Biochemist: The target is a YgjP-like metallopeptidase domain-containing protein: MKKSATPDWEPLEETVPFDLFKAEVQAWAQRLEVTPHEIHLRPMKRKWASCSSRGRLTFDTELLRQPAEFRREVIVHELLHLKVPNHGPLFKALLRAYLASDS

The starting nanobody, numbered sequentially like the target, is: QVQLQESGGGLVQAGGSLRLSCVASGRTSDIIAMVWFRQAPGKERKFVAAIVGDDIMYAESVKGRFTISRDNAKNTVHLQMNSLKPEDTAVYYCHSETEDPDDHYWGKGTQVTVSS

Computed backbone of the complex, before any changes:
């Protein structure tokens, strides 16, 4: 997931713990019925997250300071790439459906 | 190019069953996903079920009632729809995708009407 222009919100005062973030990713992975091979954090300049062809998910460390709604969007977006490799109509429909159903 | 043709739609009473089929022709070797969408009157087109590679996915509203399957020898995808409800009434569209996000195709749709 590429970074866009400057966000409309302020970063959180406190960083979300990595263990909590990893638990969020795993919970969404179960709901999407996917299994990431690895989950990593590293500083990233141009992307919030990436997915390798082997199922390695990498997230920007700054994601842990973003609002929960945005973290959720990035997590679901990258997990869907484990099943759908492009951003065609199916990918967009699945993303919308999963994000809308989580109220 | 890919051409998609749906069949099997019709009128059925609530609780009944229908089986939809979609036959793909043309350059079918590049297809990575075969998908069913549906569109109810006055509503947006929505995802129903998909086969992507070896993975199968369902919309929550149809899990346990609908089954998607593939016959690769005939380039055909099926949607077995059981325990049909009036809210399943829609035009059902077959959809195919390749790895190129600009390379996707739609069938003309088949009407499914579920009477109460």

Structural biologist: All the structures and binding outcomes here are computational predictions, and none has been measured.

Biochemist: The first step mutates the binder with D55→N in CDR2 and T98→Q in CDR3. What do they do?

Structural biologist: D55 rests against target K83, and the backbone of T98 hydrogen-bonds to target N86. The pair is predicted to be tolerated, without gain, so the starting sequence remains the working design. N55 only grazes K83, while Q98 keeps the bond, as a main-chain contact might regardless of side chain.

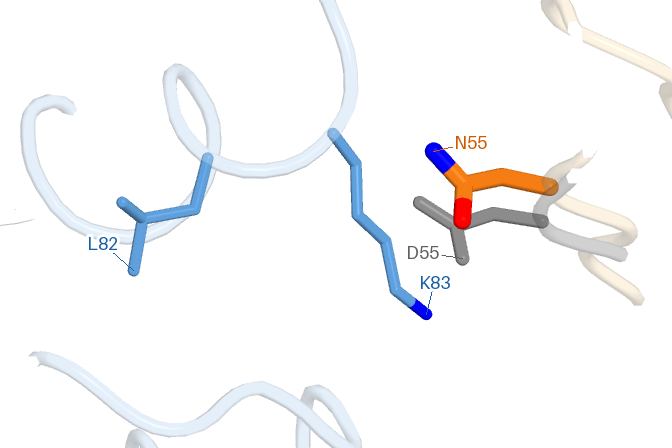
D55→N near target L82 and K83, with the old side chain gray, the new one orange and target residues blue, as in all the close-ups. These views use one predicted model apiece and draw its polar contacts as dashes; a bond that most other predictions lack is treated as absent in the text.

Biochemist: What about A50→I in CDR2 with P101→L in CDR3?

Structural biologist: A50 touches target L90, and P101 touches target N86. These mutations are predicted to be harmless but no improvement, and are left behind. The binder docks differently, with I50 against target L90, A93 and L94, and L101 against R96. The alternative pose may offer an even trade.

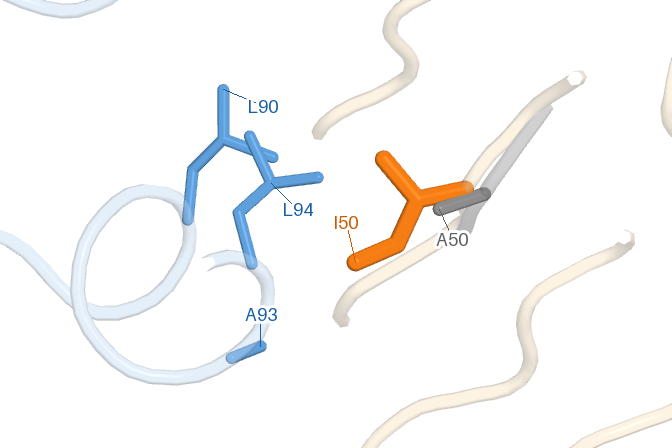
A50→I with target L90, A93 and L94, the old binder overlaid on the new pose.

Biochemist: Next come I32→V in CDR1 and E97→Y in CDR3.

Structural biologist: Binder I32 meets target P85. E97 lies against target L90 and hydrogen-bonds to its backbone. The combination is predicted to be severely damaging and is dropped. No reliable complex emerges. Tyrosine may be too bulky to reproduce the glutamate's bond, though valine could contribute to the loss.

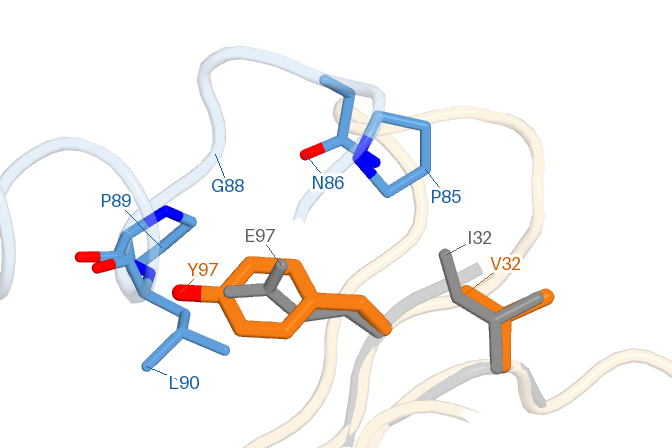
E97→Y and I32→V by target P85, N86 and L90, the variant overlaid on the earlier pose.

Biochemist: And if E97→Y is paired with A50→G?

Structural biologist: Both original residues contact target L90. This too is predicted to be very harmful and is discarded, again without a dependable pose. E97→Y is the shared suspect, but it never appears alone, and glycine also removes the alanine's small hydrophobic contact.

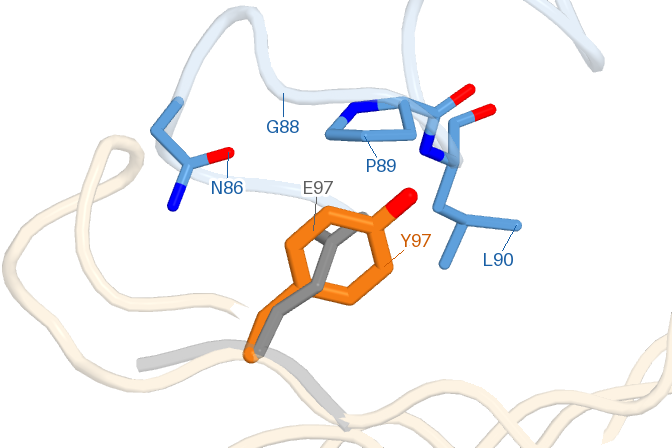
E97→Y by target N86, G88, P89 and L90, the variant overlaid on the earlier pose.

Biochemist: What happens with D55→W and, in CDR3, H104→W?

Structural biologist: D55 leans on target K83, and H104 on target P89. The step is predicted to be strongly advantageous, and both tryptophans enter the working design. W55 hydrogen-bonds to the backbone of target L32 and E33 and nestles against V34, K83 and L94. W104 stays on P89, while binder M57 shifts from K83 toward target L32 and Y98. The large ring at 55 seems to bridge two stretches of the target, though this step cannot divide the credit.

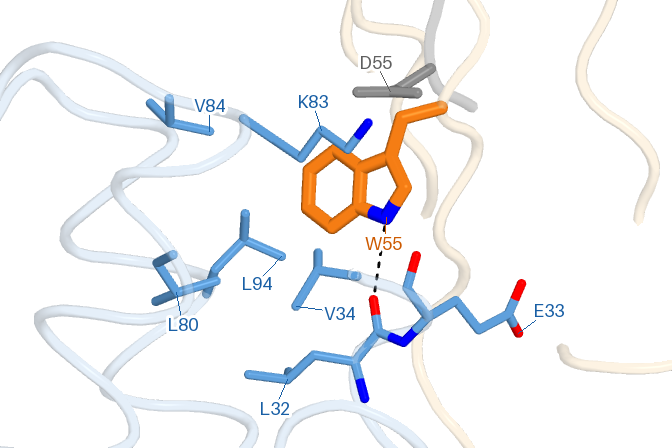
D55→W among target L32, E33, V34, K83 and L94.

Biochemist: How does W55→F fare on its own?

Structural biologist: It replaces the ring spanning target L32, E33, V34, K83 and L94. That is predicted to be harmful, so W55 stays. F55 retains only K83, and binder M57 leaves target L32 and Y98. Aromaticity appears insufficient: phenylalanine is smaller and has no ring NH to donate a hydrogen bond.

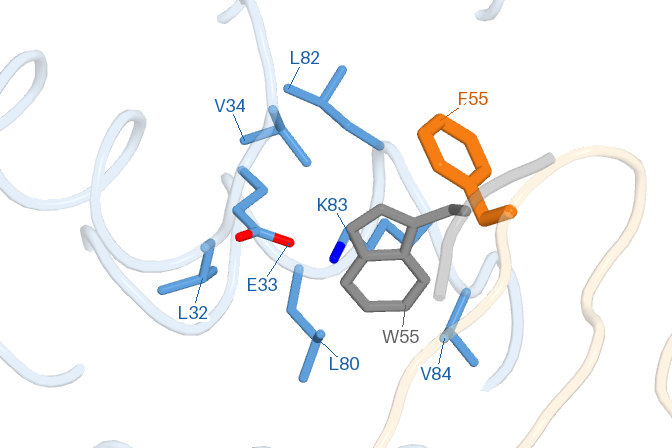
W55→F with target L32, E33, V34 and K83.

Biochemist: Then W55→D, together with D100→N in CDR3?

Structural biologist: W55 has that broad footprint, whereas D100 merely brushes target N86. The pair is predicted to be damaging and is not kept. N100 is equally peripheral, and D55 hardly reaches target K83. Losing the tryptophan is the likelier cause, and a nearby lysine apparently does not make aspartate a good substitute.

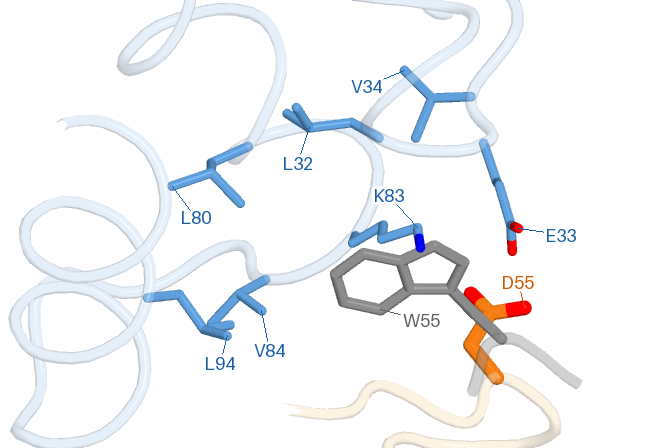
W55→D with target L32, E33, V34, K83 and L94.

Biochemist: What does the single mutation W55→Q do?

Structural biologist: It exchanges the ring bonded to the target's L32 and E33 backbone for a flexible amide. The change is predicted to be harmful, leaving the working design as it is. Q55 only skims target L82 and K83, and a salt bridge from binder E44 to target R96 disappears. Glutamine can donate hydrogen bonds, but probably lacks the flat surface needed to settle here.

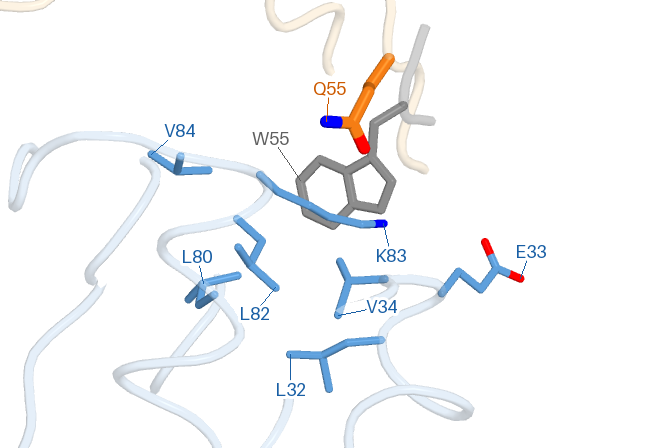
W55→Q with target L32, E33, L82 and K83.

Biochemist: Take W55→A with its CDR2 neighbor, M57→I.

Structural biologist: Alongside W55, M57 contacts target L32, E33 and Y98. Changing both is predicted to be damaging, and neither is adopted. A55 has no lasting contact, and I57 lies against target K83 and L94 instead. Position 57 loses L32 and Y98 in each of these W55 replacements, suggesting that tryptophan helps position its neighbor.

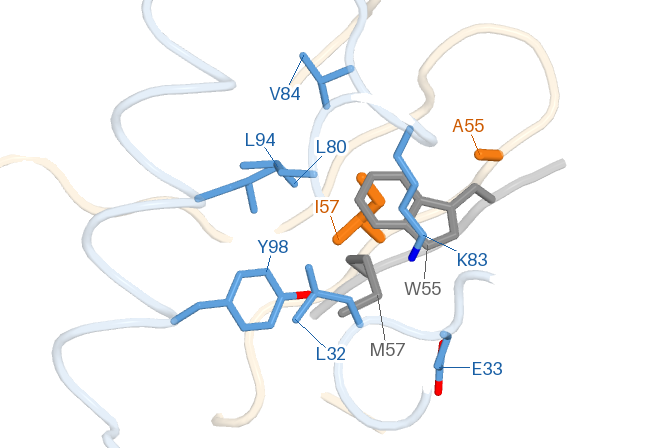
W55→A and M57→I with target L32, E33, K83, L94 and Y98.

Biochemist: And A50→R combined with W55→F?

Structural biologist: A50 faces target L90, and W55 reaches across to target L32 and E33. Together the mutations are predicted to be highly damaging and are set aside. The complex cannot be modelled with confidence. Since W55→F alone costs less, arginine probably adds harm by placing a long, charged side chain against a hydrophobic surface.

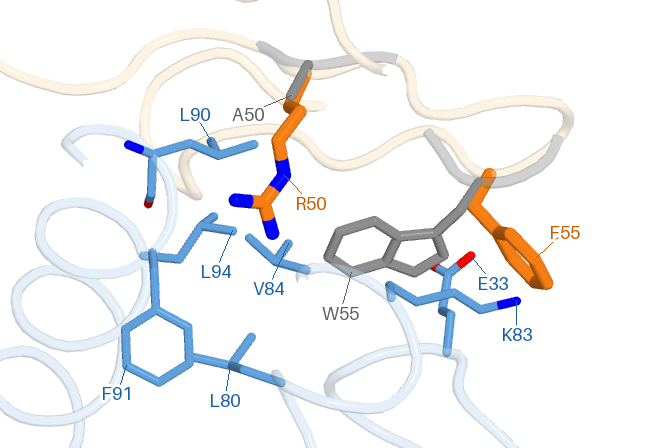
W55→F and A50→R by target K83, L90 and L94, the variant overlaid on the earlier pose.

Biochemist: Moving to CDR3, what about E99→Q?

Structural biologist: E99 hydrogen-bonds to target N86 through its own backbone. Removing its charge is predicted to be harmless, with no benefit, so the working design keeps E99. Q99 preserves the bond, although binder T98 loses its equivalent. The charge at 99 seems to matter little.

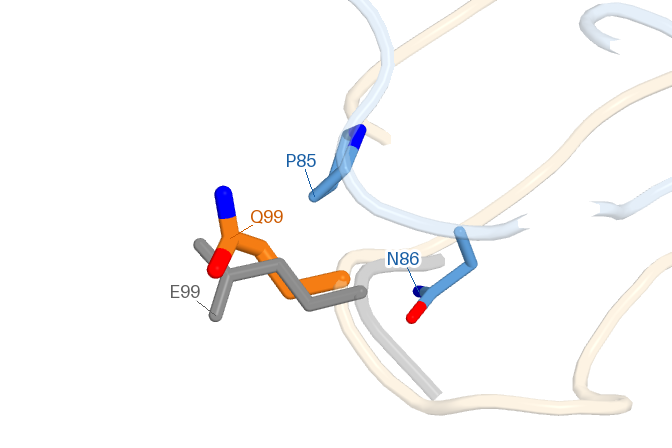
E99→Q beside target P85 and N86.

Biochemist: The next step combines Y58→K in CDR2 and H95→R in CDR3.

Structural biologist: Binder Y58 lightly touches target Y98, and H95 sits against target P89. This is predicted to be very damaging and is not carried forward. K58 gains a backbone hydrogen bond to Y98 and R95 still meets P89, but binder I32 loses target P85, and binder F47 and A50 lose target L90. Arginine might wedge the surfaces apart, though either mutation could be responsible.

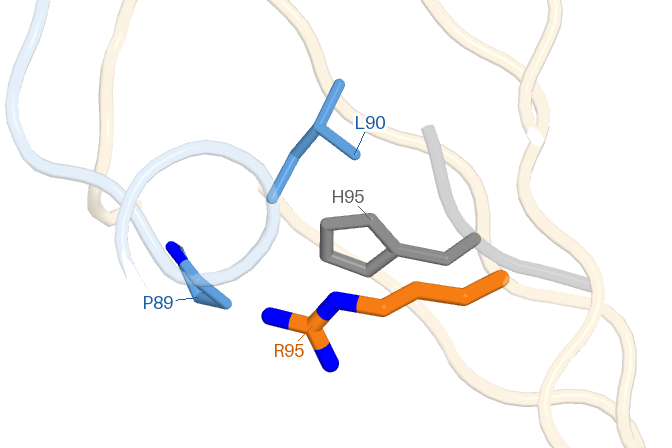
H95→R beside target P89 and L90.

Biochemist: How about I32→F with T98→I?

Structural biologist: Binder I32 contacts target P85, and T98 has its backbone bond to target N86. The pair is predicted to be helpful, and both join the working design. F32 covers target V84 as well as P85. I98 scarcely meets N86, and binder E99 and P101 lose their links to it, but E97 now hydrogen-bonds to it and D102 touches it. Wider hydrophobic coverage or the rearranged CDR3 contacts could explain the gain.

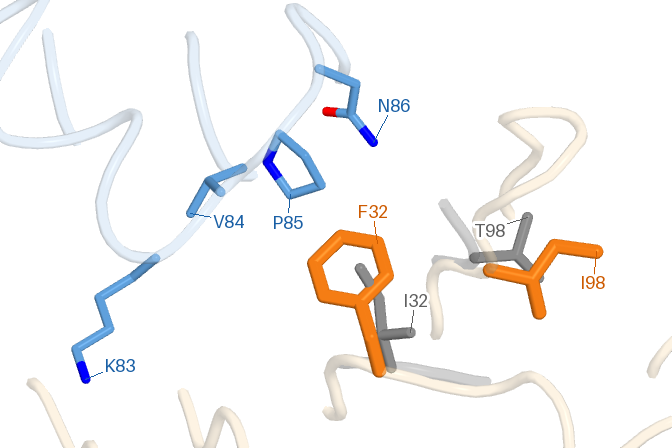
I32→F and T98→I with target V84, P85 and N86.

Biochemist: What follows from M57→F and E97→L?

Structural biologist: M57 lies along target L32, E33 and Y98, while E97 bonds to target N86 and the L90 backbone. The step is predicted to be severely harmful and is abandoned. It yields no trustworthy pose. Leucine's side chain cannot form those hydrogen bonds, a plausible cause, although the effect of F57 is unresolved.

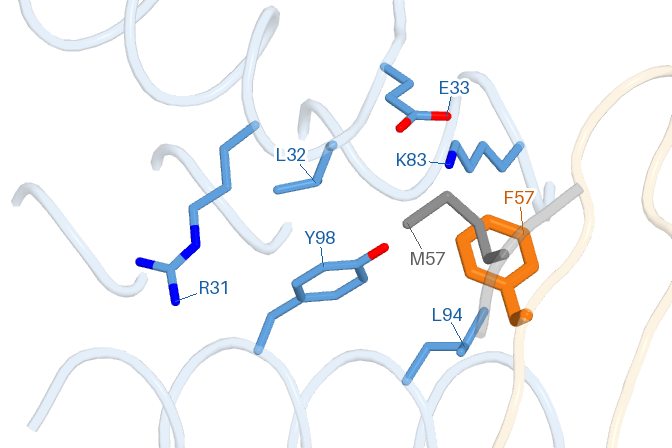
M57→F near target L32, E33 and Y98.

Biochemist: And V52→I with M57→E, both in CDR2?

Structural biologist: V52 just brushes target K83 and L90, and M57 contacts target L32, E33 and Y98. These are predicted to be tolerated, with no net change, and are not retained. I52 rests on L90. E57 forms a salt bridge with K83, touches target L94 and hydrogen-bonds to Y98. However, binder W55 loses its bond to L32 and some packing, so gains and losses may cancel.

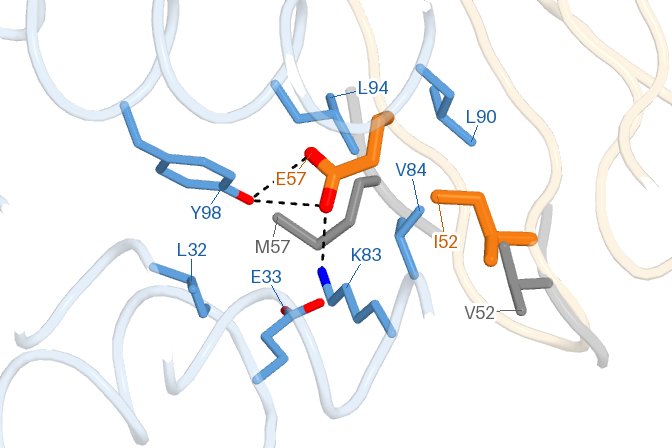
M57→E and V52→I with target K83, L90, L94 and Y98.

Biochemist: What if A50→L accompanies E97→L?

Structural biologist: A50 touches target L90, and E97 bonds to that residue's backbone and to target N86. The result is predicted to be strongly damaging, so both originals stay. The binder takes a different pose, with L50 on target A93 and L94, and L97 on A93, R96 and A97. The new hydrophobic contacts apparently cannot replace the polar anchor, though bulk at 50 may also displace the binder.

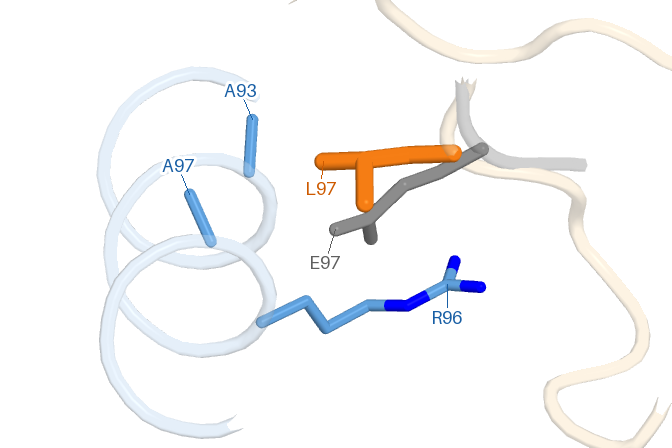
E97→L with target A93, R96 and A97, the old binder overlaid on the new pose.

Biochemist: What does W104→D do alone?

Structural biologist: W104 covers target G88 and P89. Replacing it is predicted to be harmful, and tryptophan is retained. D104 makes no persistent contact, and binder E97 and D102 both let go of target N86. A broad ring probably suits the proline surface and steadies CDR3 in a way a short carboxylate cannot.

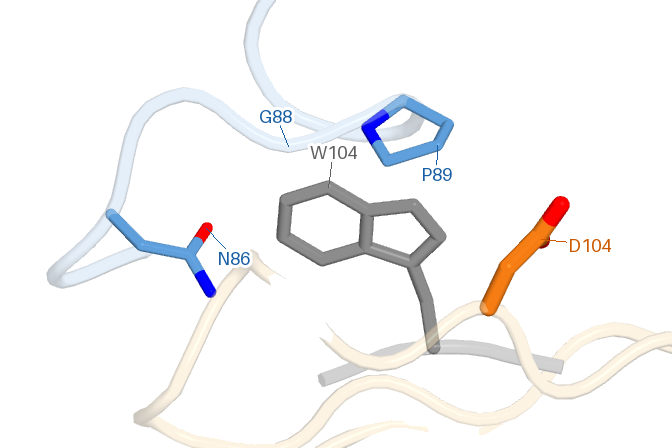
W104→D near target N86, G88 and P89.

Biochemist: And W55→Q together with W104→K?

Structural biologist: W55 spans target L32, E33, V34, K83 and L94, and W104 covers target G88 and P89. This is predicted to be very harmful and is rejected. Neither new residue holds a contact, the pose shifts, and binder M57 loses target L32, E33 and Y98. The two rings seem to secure separate parts of the interface.

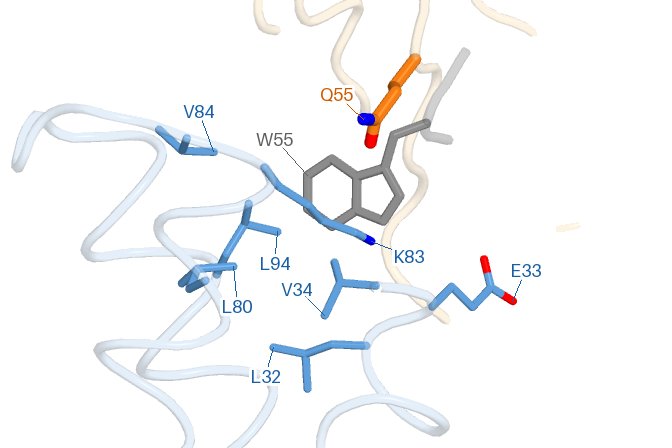
W55→Q with target L32, E33, V34, K83 and L94.

Biochemist: What about M57→K?

Structural biologist: M57 lies against target L32, E33 and Y98. The mutation is predicted to be advantageous and goes into the working design. K57 still touches L32, hydrogen-bonds to its backbone and forms a salt bridge with E33, while binder F47 gains target A93. Lysine likely preserves some of methionine's nonpolar contact while adding a charge that complements the target.

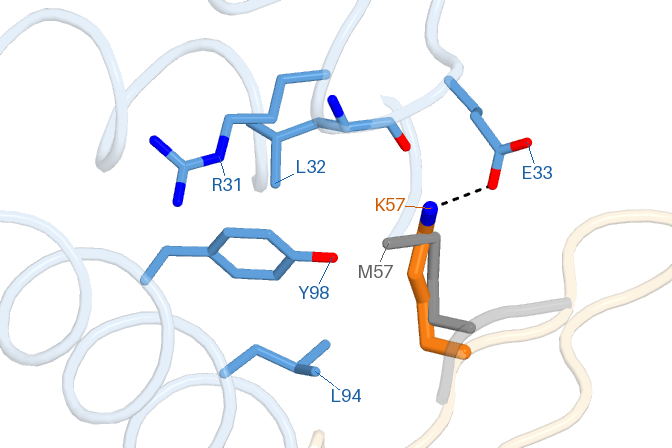
M57→K with target L32, E33 and Y98.

Biochemist: Which design comes out best overall?

Structural biologist: The one carrying I32→F, D55→W, M57→K, T98→I and H104→W. Its interface is confidently modelled, and it is predicted to bind far better than the start: QVQLQESGGGLVQAGGSLRLSCVASGRTSDIFAMVWFRQAPGKERKFVAAIVGDWIKYAESVKGRFTISRDNAKNTVHLQMNSLKPEDTAVYYCHSEIEDPDDWYWGKGTQVTVSS

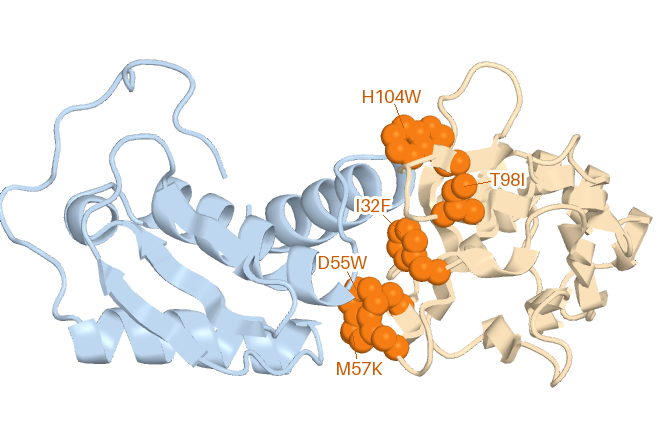
The whole final complex, with the target pale blue, the binder pale orange and side chains that differ from the start as orange spheres.

Biochemist: So what does this target want from a binder?

Structural biologist: The predictions favor tryptophan at binder position 55, combining broad packing with hydrogen bonds to the target's L32 and E33 backbone, and lysine at 57 to pair with target E33. They favor another tryptophan at 104, over target G88 and P89, and keeping glutamate at 97 to bond with target N86 and L90. Binder F32, against target V84 and P85, is favored jointly with I98.

In the model, binder V35, F37, F47, A50, H95 and W106 cover the target's hydrophobic P89, L90, A93 and L94, and binder E44 pairs with target R96. Positions 98 and 99 appear more forgiving.

The predictions argue against smaller residues at 55 and aspartate at 104. They also discourage tyrosine or leucine at 97 and arginine at 50 or 95, though that evidence comes only from paired mutations.